Designing an antibody Fv against a DUF4102 domain-containing protein

An aspartate in a helical stretch of the target is the most distinctive residue of this site, since side chains from both chains of the starting antibody converge on it. The target is a DUF4102 domain-containing protein from Neisseriales, and the sequence used may represent only one domain of it. All structures and outcomes here are computed: each design is judged by its predicted interface, with no experimental measurement.

Target sequence: MPTKPYETQHPSGFQPSAAPYKVRYGKNLVLLVEPRGGKYWRMNYRFEGKRKTLALGVFPAVSLEEALMRRDEAQALLADGIDPMDERKTAKAARPKPMRRALRFSLSETGGLDIETPANHIRLSPAQTQALIEFLAEQGALKGDEPCR

Starting Fv: VH: DVQLQESGPSLVKPSQTLSLTCSVTGDSITSRIWSWIRKFPGNRLEYMGFVESDGRTKYNPSLKSRISITRDTSKNQYYLDLNSVTTEDTATYYCANRFQEYWGQGTLVTVSA VL: DIVLTQSPATLSVTPGNSVSLSCRASQSVDSLLHWYQQKSHESPRLLIKYAKNLASGIPSRFSGSGSGTDFTLSINSVETEDFGMYFCQQHNSSPSTFGGGTKLEIK

The predicted pose of the binder on its target:
């Protein structure tokens, strides 16, 4: 029997505070609001006596409706005795890995640029990525894609 | 996209093993959980069991130790073996993924002397 | 095992009218209930997942509602291609189980 009502306010209305906080949107479903402004869907669950937390995505890329459905999908796995964390890892490991080049760029879900070289992995925040874009635009350096080496 | 196709004999004698193959195209068999479902005469559906992405299996207790689900990742196929069949195992057998977004066409297997 | 009871067993409807199909669970299945359509000589087709979520490619005239033990599939303005069998399935308790089906037929 639930003792507290679930939140009905749209997730966009929750502002960061000095400490992270959680908003309950459904059974085992929370939105984690970080001080820096990130909003993350989490499912808390138990498996084989251990408490675990499953990441369900980042708001707003993942809406409340999608987060609820992902929570339900994870619950269906749990009902069959499958740890949704382990299923996620196994399914991810089975997919072909992208071919690595001498230089590789990728964009995180939050808009931060990842730069991979054989020796280094440099991660830019979204703000740093935007600053880099503006700098390159000012220098006239923005062109098409570079040839793959 | 993902397609599933059942194959195997349409007639099996009582006490024998019913053996079916599901051929999967459009995705790797190791990237999802794959299941077998059957539909009896009279429209009763039964969820038989599944094989996980890592090869572990789980079966409906009603089938006890009669059922085995295996796979061959090099052929992108998974299999159903149902031992010691009786006429009550006559049904249309379907392969499908775990939550049944994709179904095979189904294959009718009749168990008859 | 969770028993799913579908009613009515047969539902006759004139195209253009709306219908509701019932699925009742013997114990709570939360929202973990799916709906399927199956026409003669075809495989089942997923319509609704997790009680309320329309599956990819399914017309918006289909909708699902309910939670716990009582669930409804609604078809707004039935079309001739909608006739056939409808099944519910629960994923909240192992083994997963199906309802006995409702036949939707032309009146």
């Amino acid at each position: 029997m639930p003792t507290k009502p679930y939140e009905t306010q749209h997730p966009s209305g929750f502002q960061p505070s000095a400490a992270p906080y959680k908003v309950r949107y459904g059974k085992n479903l929370v939105l984690l609001v970080e001080p820096r402004g990130g909003k993350y869907w989490r499912m808390n669950y138990r498996f084989e006596g251990k408490r675990k937390t499953l990441a369900l995505g980042v708001f707003p890329a993942v809406s409340l409706e999608e987060a609820l459905m992902r929570r339900d999908e994870a619950q269906a796995l749990l009902a069959d005795g499958i740890d949704p964390m382990d299923e996620r890892k196994t399914a991810k490991a089975a997919r072909p890995k992208p071919m690595r080049r001498a230089l590789r760029f990728s964009l995180s879900e939050t808009g931060g640029l990842d730069i991979e070289t054989p020796a280094n992995h440099i991660r830019l925040s979204p703000a740093q990525t935007q600053a880099l874009i503006e700098f390159l635009a000012e220098q006239g350096a923005l062109k098409g894609d570079e040839p793959c080496r | 996209d993902v397609q599933l196709q059942e194959s195997g004999p349409s007639l099996v004698k009582p006490s024998q093993t019913l053996s079916l193959t599901c051929s999967v195209t459009g995705d790797s068999i190791t990237s999802r959980i794959w299941s077998w479902i059957r539909k009896f005469p009279g429209n009763r559906l039964e969820y038989m069991g599944f094989v996980e992405s890592d090869g572990r299996t789980k079966y409906n207790p009603s089938l006890k130790s009669r059922i085995s689900i295996t796979r061959d990742t090099s052929k992108n196929q998974y299999y159903l073996d149902l031992n010691s069949v009786t006429t009550e195992d006559t049904a249309t057998y379907y392969c499908a993924n775990r939550f049944q977004e994709y179904w095979g066409q189904g294959t009718l297997v009749t168990v008859s002397a | 095992d969770i028993v799913l009871t579908q009613s009515p067993a047969t539902l006759s409807v004139t195209p253009g009218n709306s219908v509701s199909l019932s699925c009742r669970a013997s114990q709570s299945v939360d929202s973990l209930l799916h709906w399927y359509q199956q026409k003669s000589h075809e495989s089942p087709r997923l319509l609704i997942k997790y009680a309320k979520n329309l599956a990819s490619g399914i017309p918006s005239r289909f909708s699902g509602s309910g939670s716990g033990t009582d669930f409804t599939l609604s078809i707004n303005s039935v079309e001739t291609e909608d006739f056939g069998m409808y099944f519910c399935q629960q994923h909240n308790s192992s083994p997963s189980t199906f309802g006995g089906g409702t036949k939707l037929e032309i009146k």

Numbering is sequential along each chain and follows no antibody scheme. Binder residues carry the prefix VH or VL, and residues without a prefix belong to the target. The aspartate is D80, which in the starting model forms a salt bridge with VH R98, accepts a hydrogen bond from VL S94, and lies against VH F50 and VH K58. The site is largely helical and rich in acids. VL covers M69, D72 and Q75, and CDR-H3 covers A76 and L77, with E73 shared between them. CDR-H1 and CDR-H2 reach the loop residue I82 and the helical E87 and T90. Each trial applies one or more mutations to the best design so far, called the incumbent, and is compared with it.

(1) VL Y50E ranks far lower than the starting design. The CDR-L2 tyrosine lies across M69, D72 and E73, whereas the glutamate variant cannot be placed reliably on the target. The mutation removes a broad ring and brings a negative charge to a surface that already carries two carboxylates. Lost packing and repulsion are both plausible causes, although neither can be inspected without a dependable model.

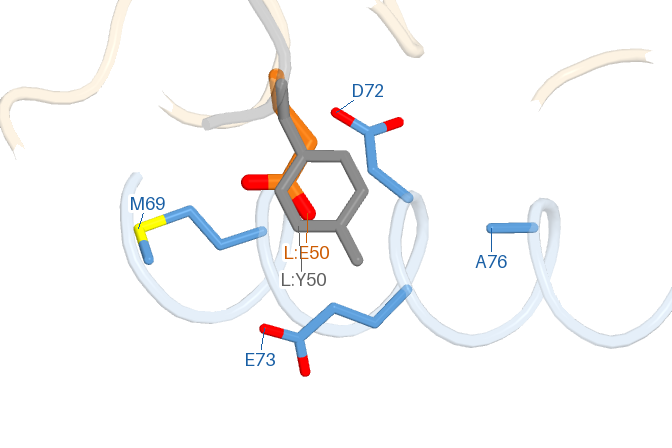
VL Y50E beside target M69, D72, E73 and A76, with the old side chain in gray, the new one in orange and the target's residues in blue. Each close-up shows one of several predicted models, with close polar atoms joined by dashes; the text follows the consensus of the predictions, so the two can differ.

(2) VH S31D with VL L32E/N53V is predicted to be strongly deleterious. In the incumbent, VH S31 grazes A91 and A94, VL L32 rests on D72, Q75 and A76, and VL N53 lies against M69. The variant has no well-defined binding mode. Replacing the CDR-L1 leucine with an acid next to D72 is a reasonable suspect, but the three mutations cannot be separated.

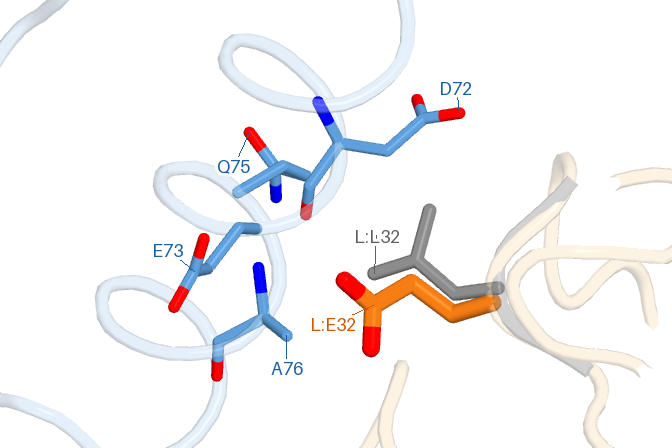
VL L32E, with the variant laid onto the earlier design's pose, near target D72, E73, Q75 and A76.

(3) VH S53L with VL Y50K/H91K ranks far below the incumbent. VH S53 normally hydrogen-bonds to E87 and packs against T90, and leucine has no hydroxyl with which to keep that bond. VL H91 only brushes A76 and A79. Lysine at VL 50 might seem a natural partner for D72 and E73, yet the position of this variant on the target is uncertain. Added positive charge evidently fails to make up for whatever the combination loses.

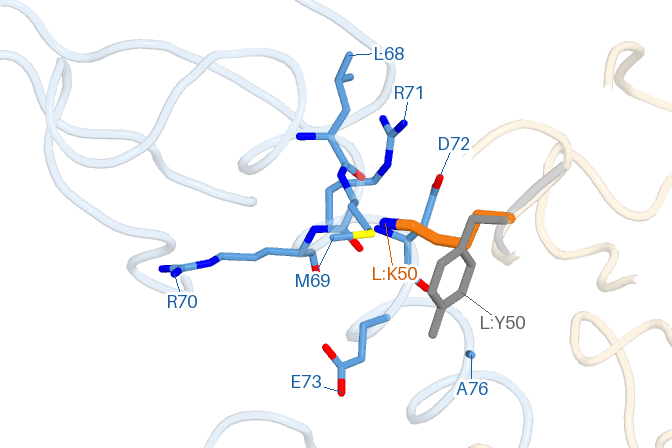
VL Y50K, with the variant superimposed on the earlier pose, among target L68, M69, R70, R71, D72, E73 and A76.

(4) VH I33K with VL Y50D/S93T also ranks much lower. The mutations replace an isoleucine that packs against E87, the tyrosine over M69, D72 and E73, and a serine that scarcely reaches A79. No trustworthy complex emerges. Aspartate at VL 50 presumably shares the drawbacks of glutamate, though this trial does not isolate it. The starting design remains the incumbent.

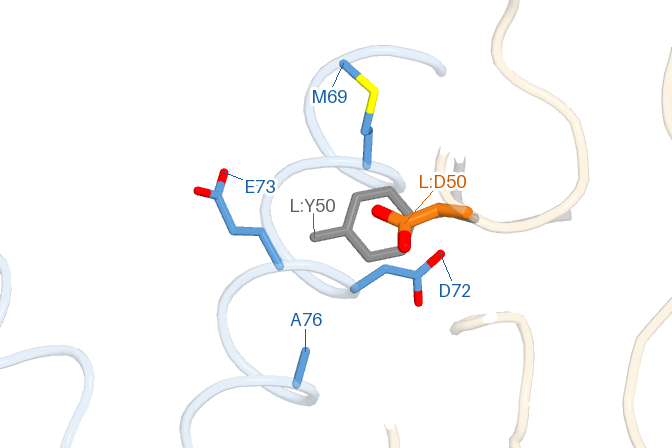
VL Y50D, with the variant laid onto the earlier pose, beside target M69, D72, E73 and A76.

(5) VH R98Y is predicted to be beneficial. The CDR-H3 arginine forms a salt bridge with D80. Tyrosine gives up that charge pair but hydrogen-bonds to both D80 and the backbone of A76, while packing against L77 and D80. Nearby, A76 loses its contact with VH F99 and gains one with VL H91. The likely advantage is that tyrosine serves both the polar and nonpolar parts of this surface, offering a hydroxyl to the acid and a ring to the leucine. The mutation is carried forward in the new incumbent.

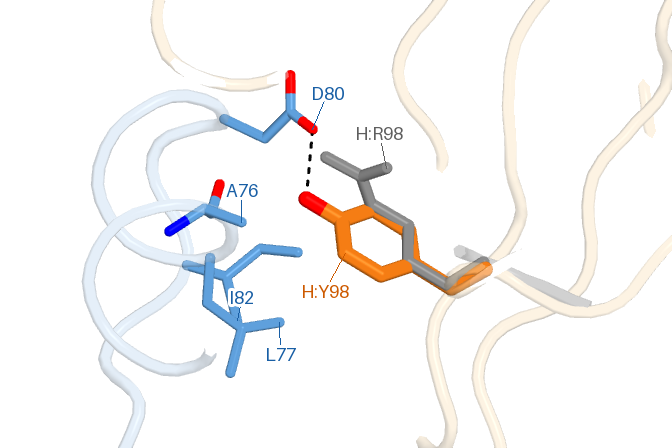
VH R98Y with target A76, L77, D80 and I82.

(6) VL Y50I ranks lower. Isoleucine still touches M69, D72 and E73, but its neighbours rearrange. VL S31 loses its hydrogen bond to D72, VL K49 leaves M69 for a salt bridge with E73, and VH F99 shifts from L77 to A76. Reaching the same target residues is therefore not enough. A branched aliphatic side chain probably supports the surrounding contacts less well than a flat ring does.

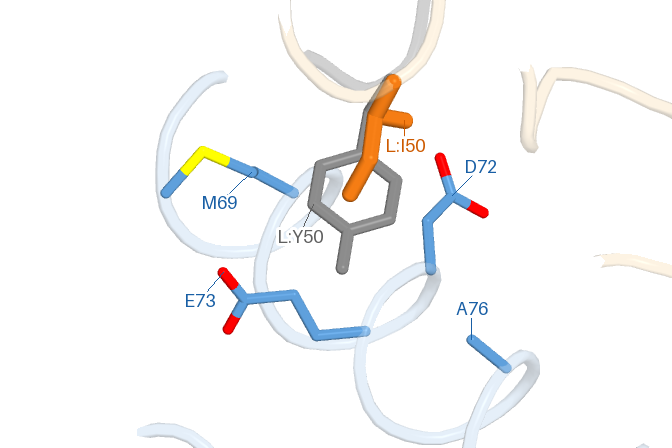
VL Y50I against target M69, D72, E73 and A76.

(7) VH D54E with VL L32N/Y50F is predicted to be deleterious. Phenylalanine stays on D72 and E73 but trades M69 for A76. VL N32 keeps only a faint contact with A76, where leucine covered D72, Q75 and A76. VH D54 lay at the edge of T90, and the longer glutamate approaches the like-charged D86. Among other shifts, VH K58 exchanges its hydrogen bond to the D80 backbone for a salt bridge, and VH F99 again leaves L77. Each mutation has a plausible cost, so the result does not establish that the tyrosine hydroxyl is needed.

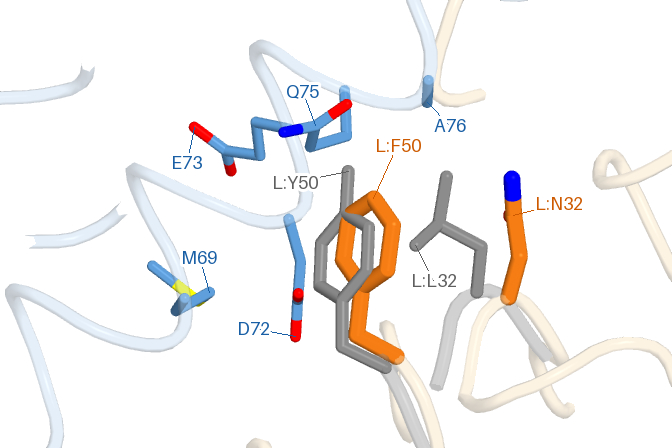
VL L32N/Y50F with target M69, D72, E73, Q75 and A76.

(8) VL Y50D, now on its own, ranks far below the incumbent. Of the tyrosine's partners, aspartate retains only D72, placing one carboxylate close to another. The hydrogen bond from VL S31 to D72 disappears, VH F99 moves from L77 to A76, and VH E101 comes near the like-charged E73. Since isoleucine is less damaging on the same background, repulsion probably adds to the cost of losing the ring.

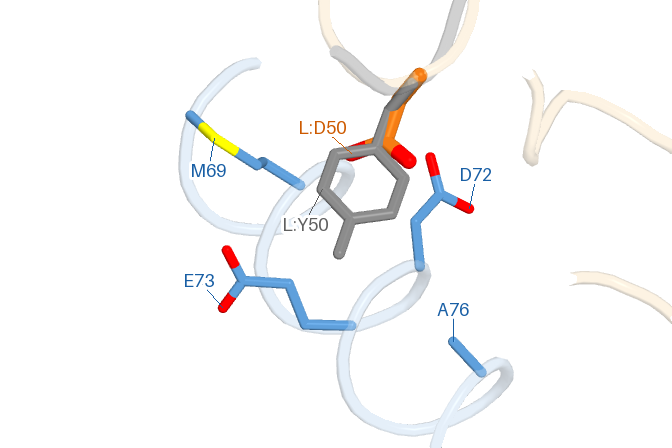
VL Y50D near target M69, D72, E73 and A76.

(9) VH K58Y/Y98L with VL N92V is predicted to be highly deleterious. VH K58 had hydrogen-bonded to the backbone of D80, and VH Y98 to D80 and the backbone of A76, while VL N92 made only glancing contact with Q75 and A79. The variant finds no convincing orientation. Leucine cannot supply the tyrosine's hydrogen bonds, and disturbing two partners of D80 together may be too costly, but no mutation can be blamed individually.

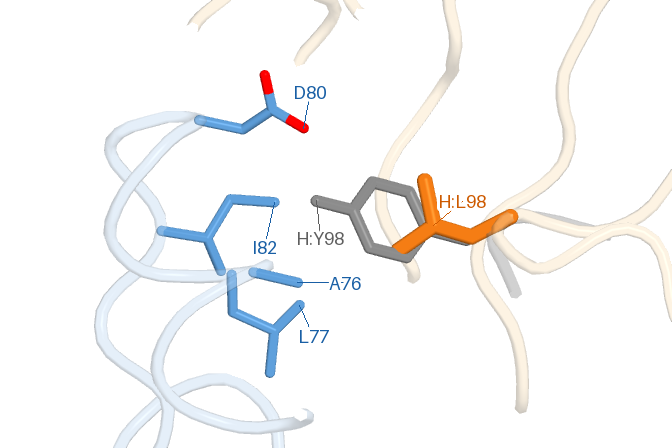
VH Y98L, with the variant placed on the earlier pose, beside target A76, L77, D80 and I82.

(10) VH F50K/E52W with VL N92M ranks lower. The CDR-H2 phenylalanine spans D80 and I82, whereas lysine stays on D80, forms a salt bridge with it and lets go of I82. Tryptophan keeps the I82 contact of VH E52 and removes a negative charge near E87. VL M92 remains peripheral, and VL K49 loses M69. The electrostatics look better on paper, so the decline may reflect the missing phenyl ring or the bulk of tryptophan. As in trial 5, the design with a salt bridge to D80 from the mutated position is the less favored one.

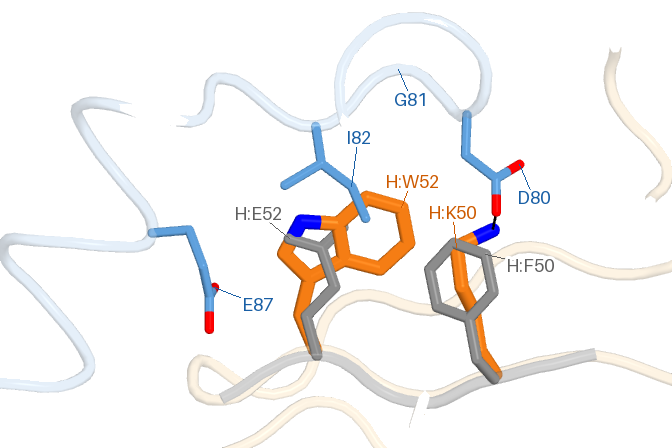
VH F50K/E52W with target D80, G81, I82 and E87.

(11) VH I33R is predicted to be neutral. Where isoleucine simply packed against E87, arginine forms a salt bridge with it and also lies against I82. At the same time, VH S53 loses both its hydrogen bond to E87 and its contact with T90, and VH F99 comes off L77. The gains and losses appear to cancel, and the mutation is not retained.

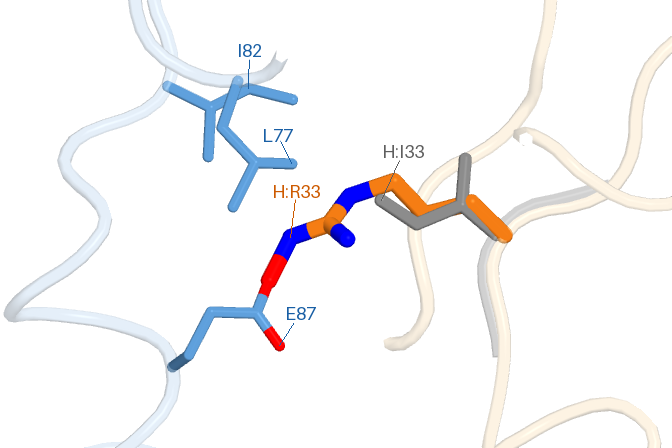
VH I33R, with the old binder laid onto the new pose, near target L77, I82 and E87.

(12) VL N53L ranks much lower than the incumbent. Leucine packs against M69 as asparagine did, and the only contact lost is that between VL K49 and M69. A nonpolar side chain would ordinarily suit a methionine neighbour, and these small differences do not explain so large a fall.

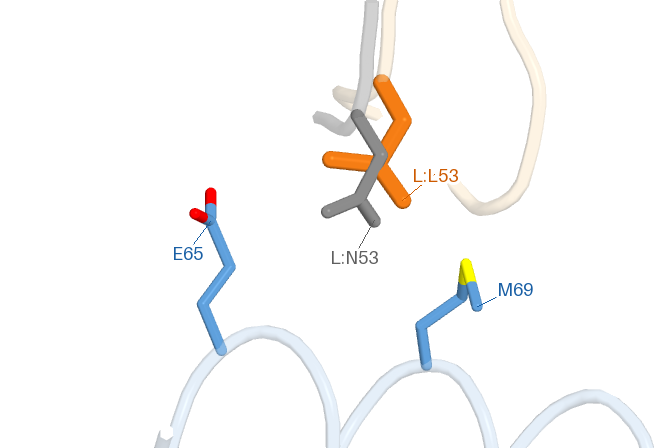
VL N53L beside target E65 and M69.

(13) VH F50N/F99Y with VL S31Y is predicted to be severely deleterious. The original residues contact separate patches: VH F50 covers D80 and I82, VH F99 covers E73 and L77, and VL S31 hydrogen-bonds to D72. The prediction settles on no reliable arrangement for the variant. Removing the ring over I82 or crowding D72 with a tyrosine could each contribute, but their effects are confounded.

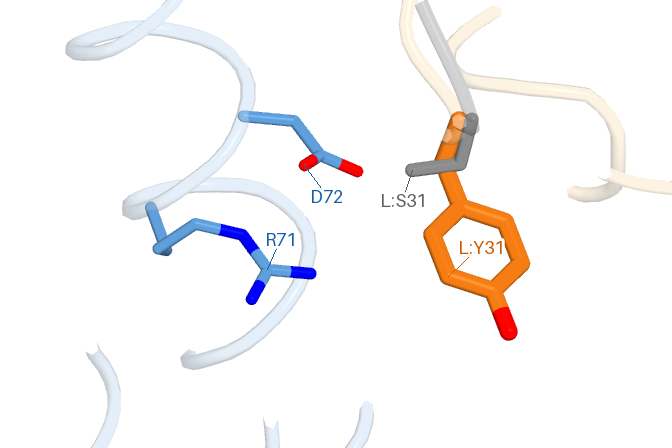
VL S31Y, with the variant superimposed on the earlier pose, near target R71 and D72.

(14) VH D54H/F99N with VL N53M ranks about level with the incumbent. VH N99 makes no consistent contact, giving up the phenylalanine's hold on E73 and L77. However, histidine packs against T90, which aspartate hardly reached, and VL M53 extends from M69 to E65. Either these gains offset the loss or VH F99 matters less than its contacts suggest. VL K49 again loses M69, so that loss, like nonpolar character at VL 53, is an unconvincing explanation for trial 12. The incumbent is unchanged.

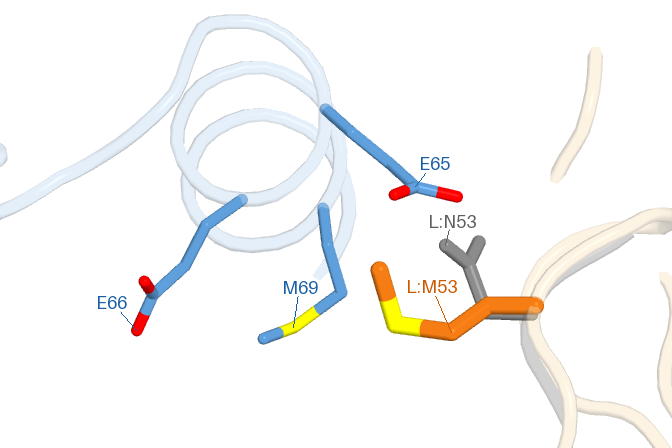
VL N53M with target E65, E66 and M69.

(15) VH E52Q/D54S with VL N92G ranks higher. Glutamine keeps the contact with I82 while removing the charge that VH E52 held close to E87. VH S54 still only skims T90, and VL G92 only skims A79. VH S53 gains a contact with A91, while VL L32 loses A76. Taking two acids out of CDR-H2 plausibly eases repulsion from this acidic part of the target, although the glycine may also contribute. All three mutations pass into the new incumbent.

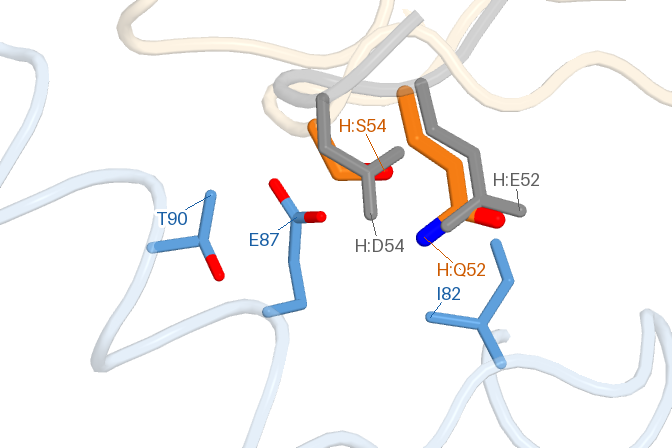
VH E52Q/D54S near target I82, E87 and T90.

(16) VL H91R is predicted to be essentially neutral. The CDR-L3 histidine packs against A76, whereas arginine forms a salt bridge with D80, and VH Y98 gains a contact with I82. D80 already has several polar partners, so another may add too little to outweigh the lost packing. The mutation is not carried forward.

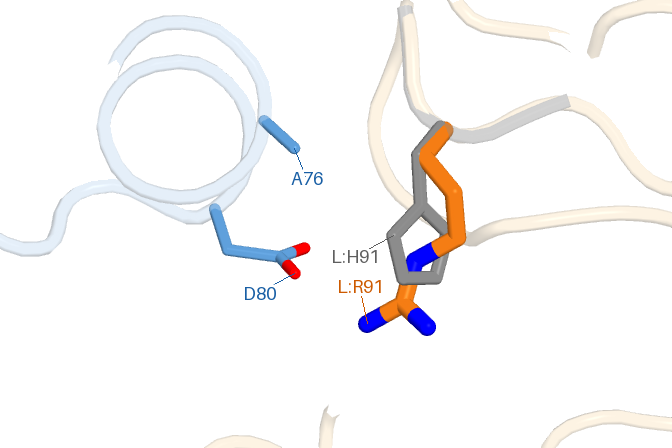
VL H91R with target A76 and D80.

The best design overall is that of trial 15, which carries VH E52Q/D54S/R98Y and VL N92G. It ranks above the starting design, and its interface is predicted with confidence. In the final model, CDR-H1 also engages R95 through a salt bridge from VH D27 and a hydrogen bond from VH S31.

Final Fv: VH: DVQLQESGPSLVKPSQTLSLTCSVTGDSITSRIWSWIRKFPGNRLEYMGFVQSSGRTKYNPSLKSRISITRDTSKNQYYLDLNSVTTEDTATYYCANYFQEYWGQGTLVTVSA VL: DIVLTQSPATLSVTPGNSVSLSCRASQSVDSLLHWYQQKSHESPRLLIKYAKNLASGIPSRFSGSGSGTDFTLSINSVETEDFGMYFCQQHGSSPSTFGGGTKLEIK

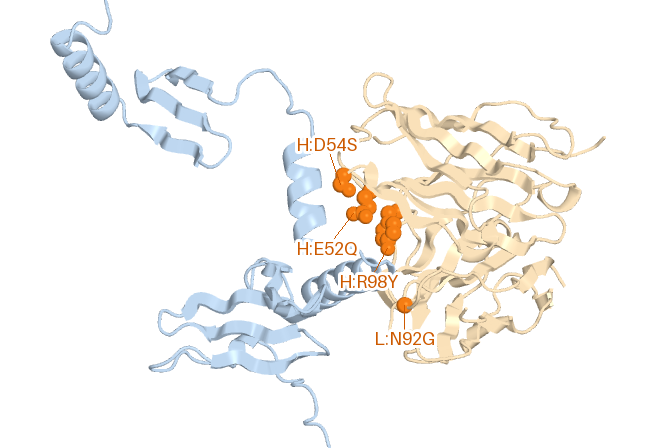
The whole final complex, with the target in pale blue, the binder in pale orange and the side chains that differ from the start as orange spheres.

For this target, the predictions favor tyrosine at two positions, each supported by single mutations. VH Y98 packs against L77 while hydrogen-bonding to D80 and the A76 backbone. VL Y50 spreads over M69, D72 and E73, and every design that replaces it ranks lower, with acids especially poor. Asparagine is preferred to leucine at VL 53, for reasons the contacts leave unclear.

With less certainty, since the evidence comes from combined mutations, the predictions favor neutral polar residues at VH 52 and 54, near E87 and T90, together with glycine at VL 92. They also support keeping nonpolar packing from VH F50 and VL L32, and hydrogen bonds from VH S53, VH K58 and VL S31. The changes to avoid are removing the tyrosine rings and placing negative charge near D72, E73 or the D86 and E87 pair. Extra salt bridges to the target's acids bring no predicted gain in these trials, and the higher-ranking designs meet those acids largely with close packing and hydrogen bonds.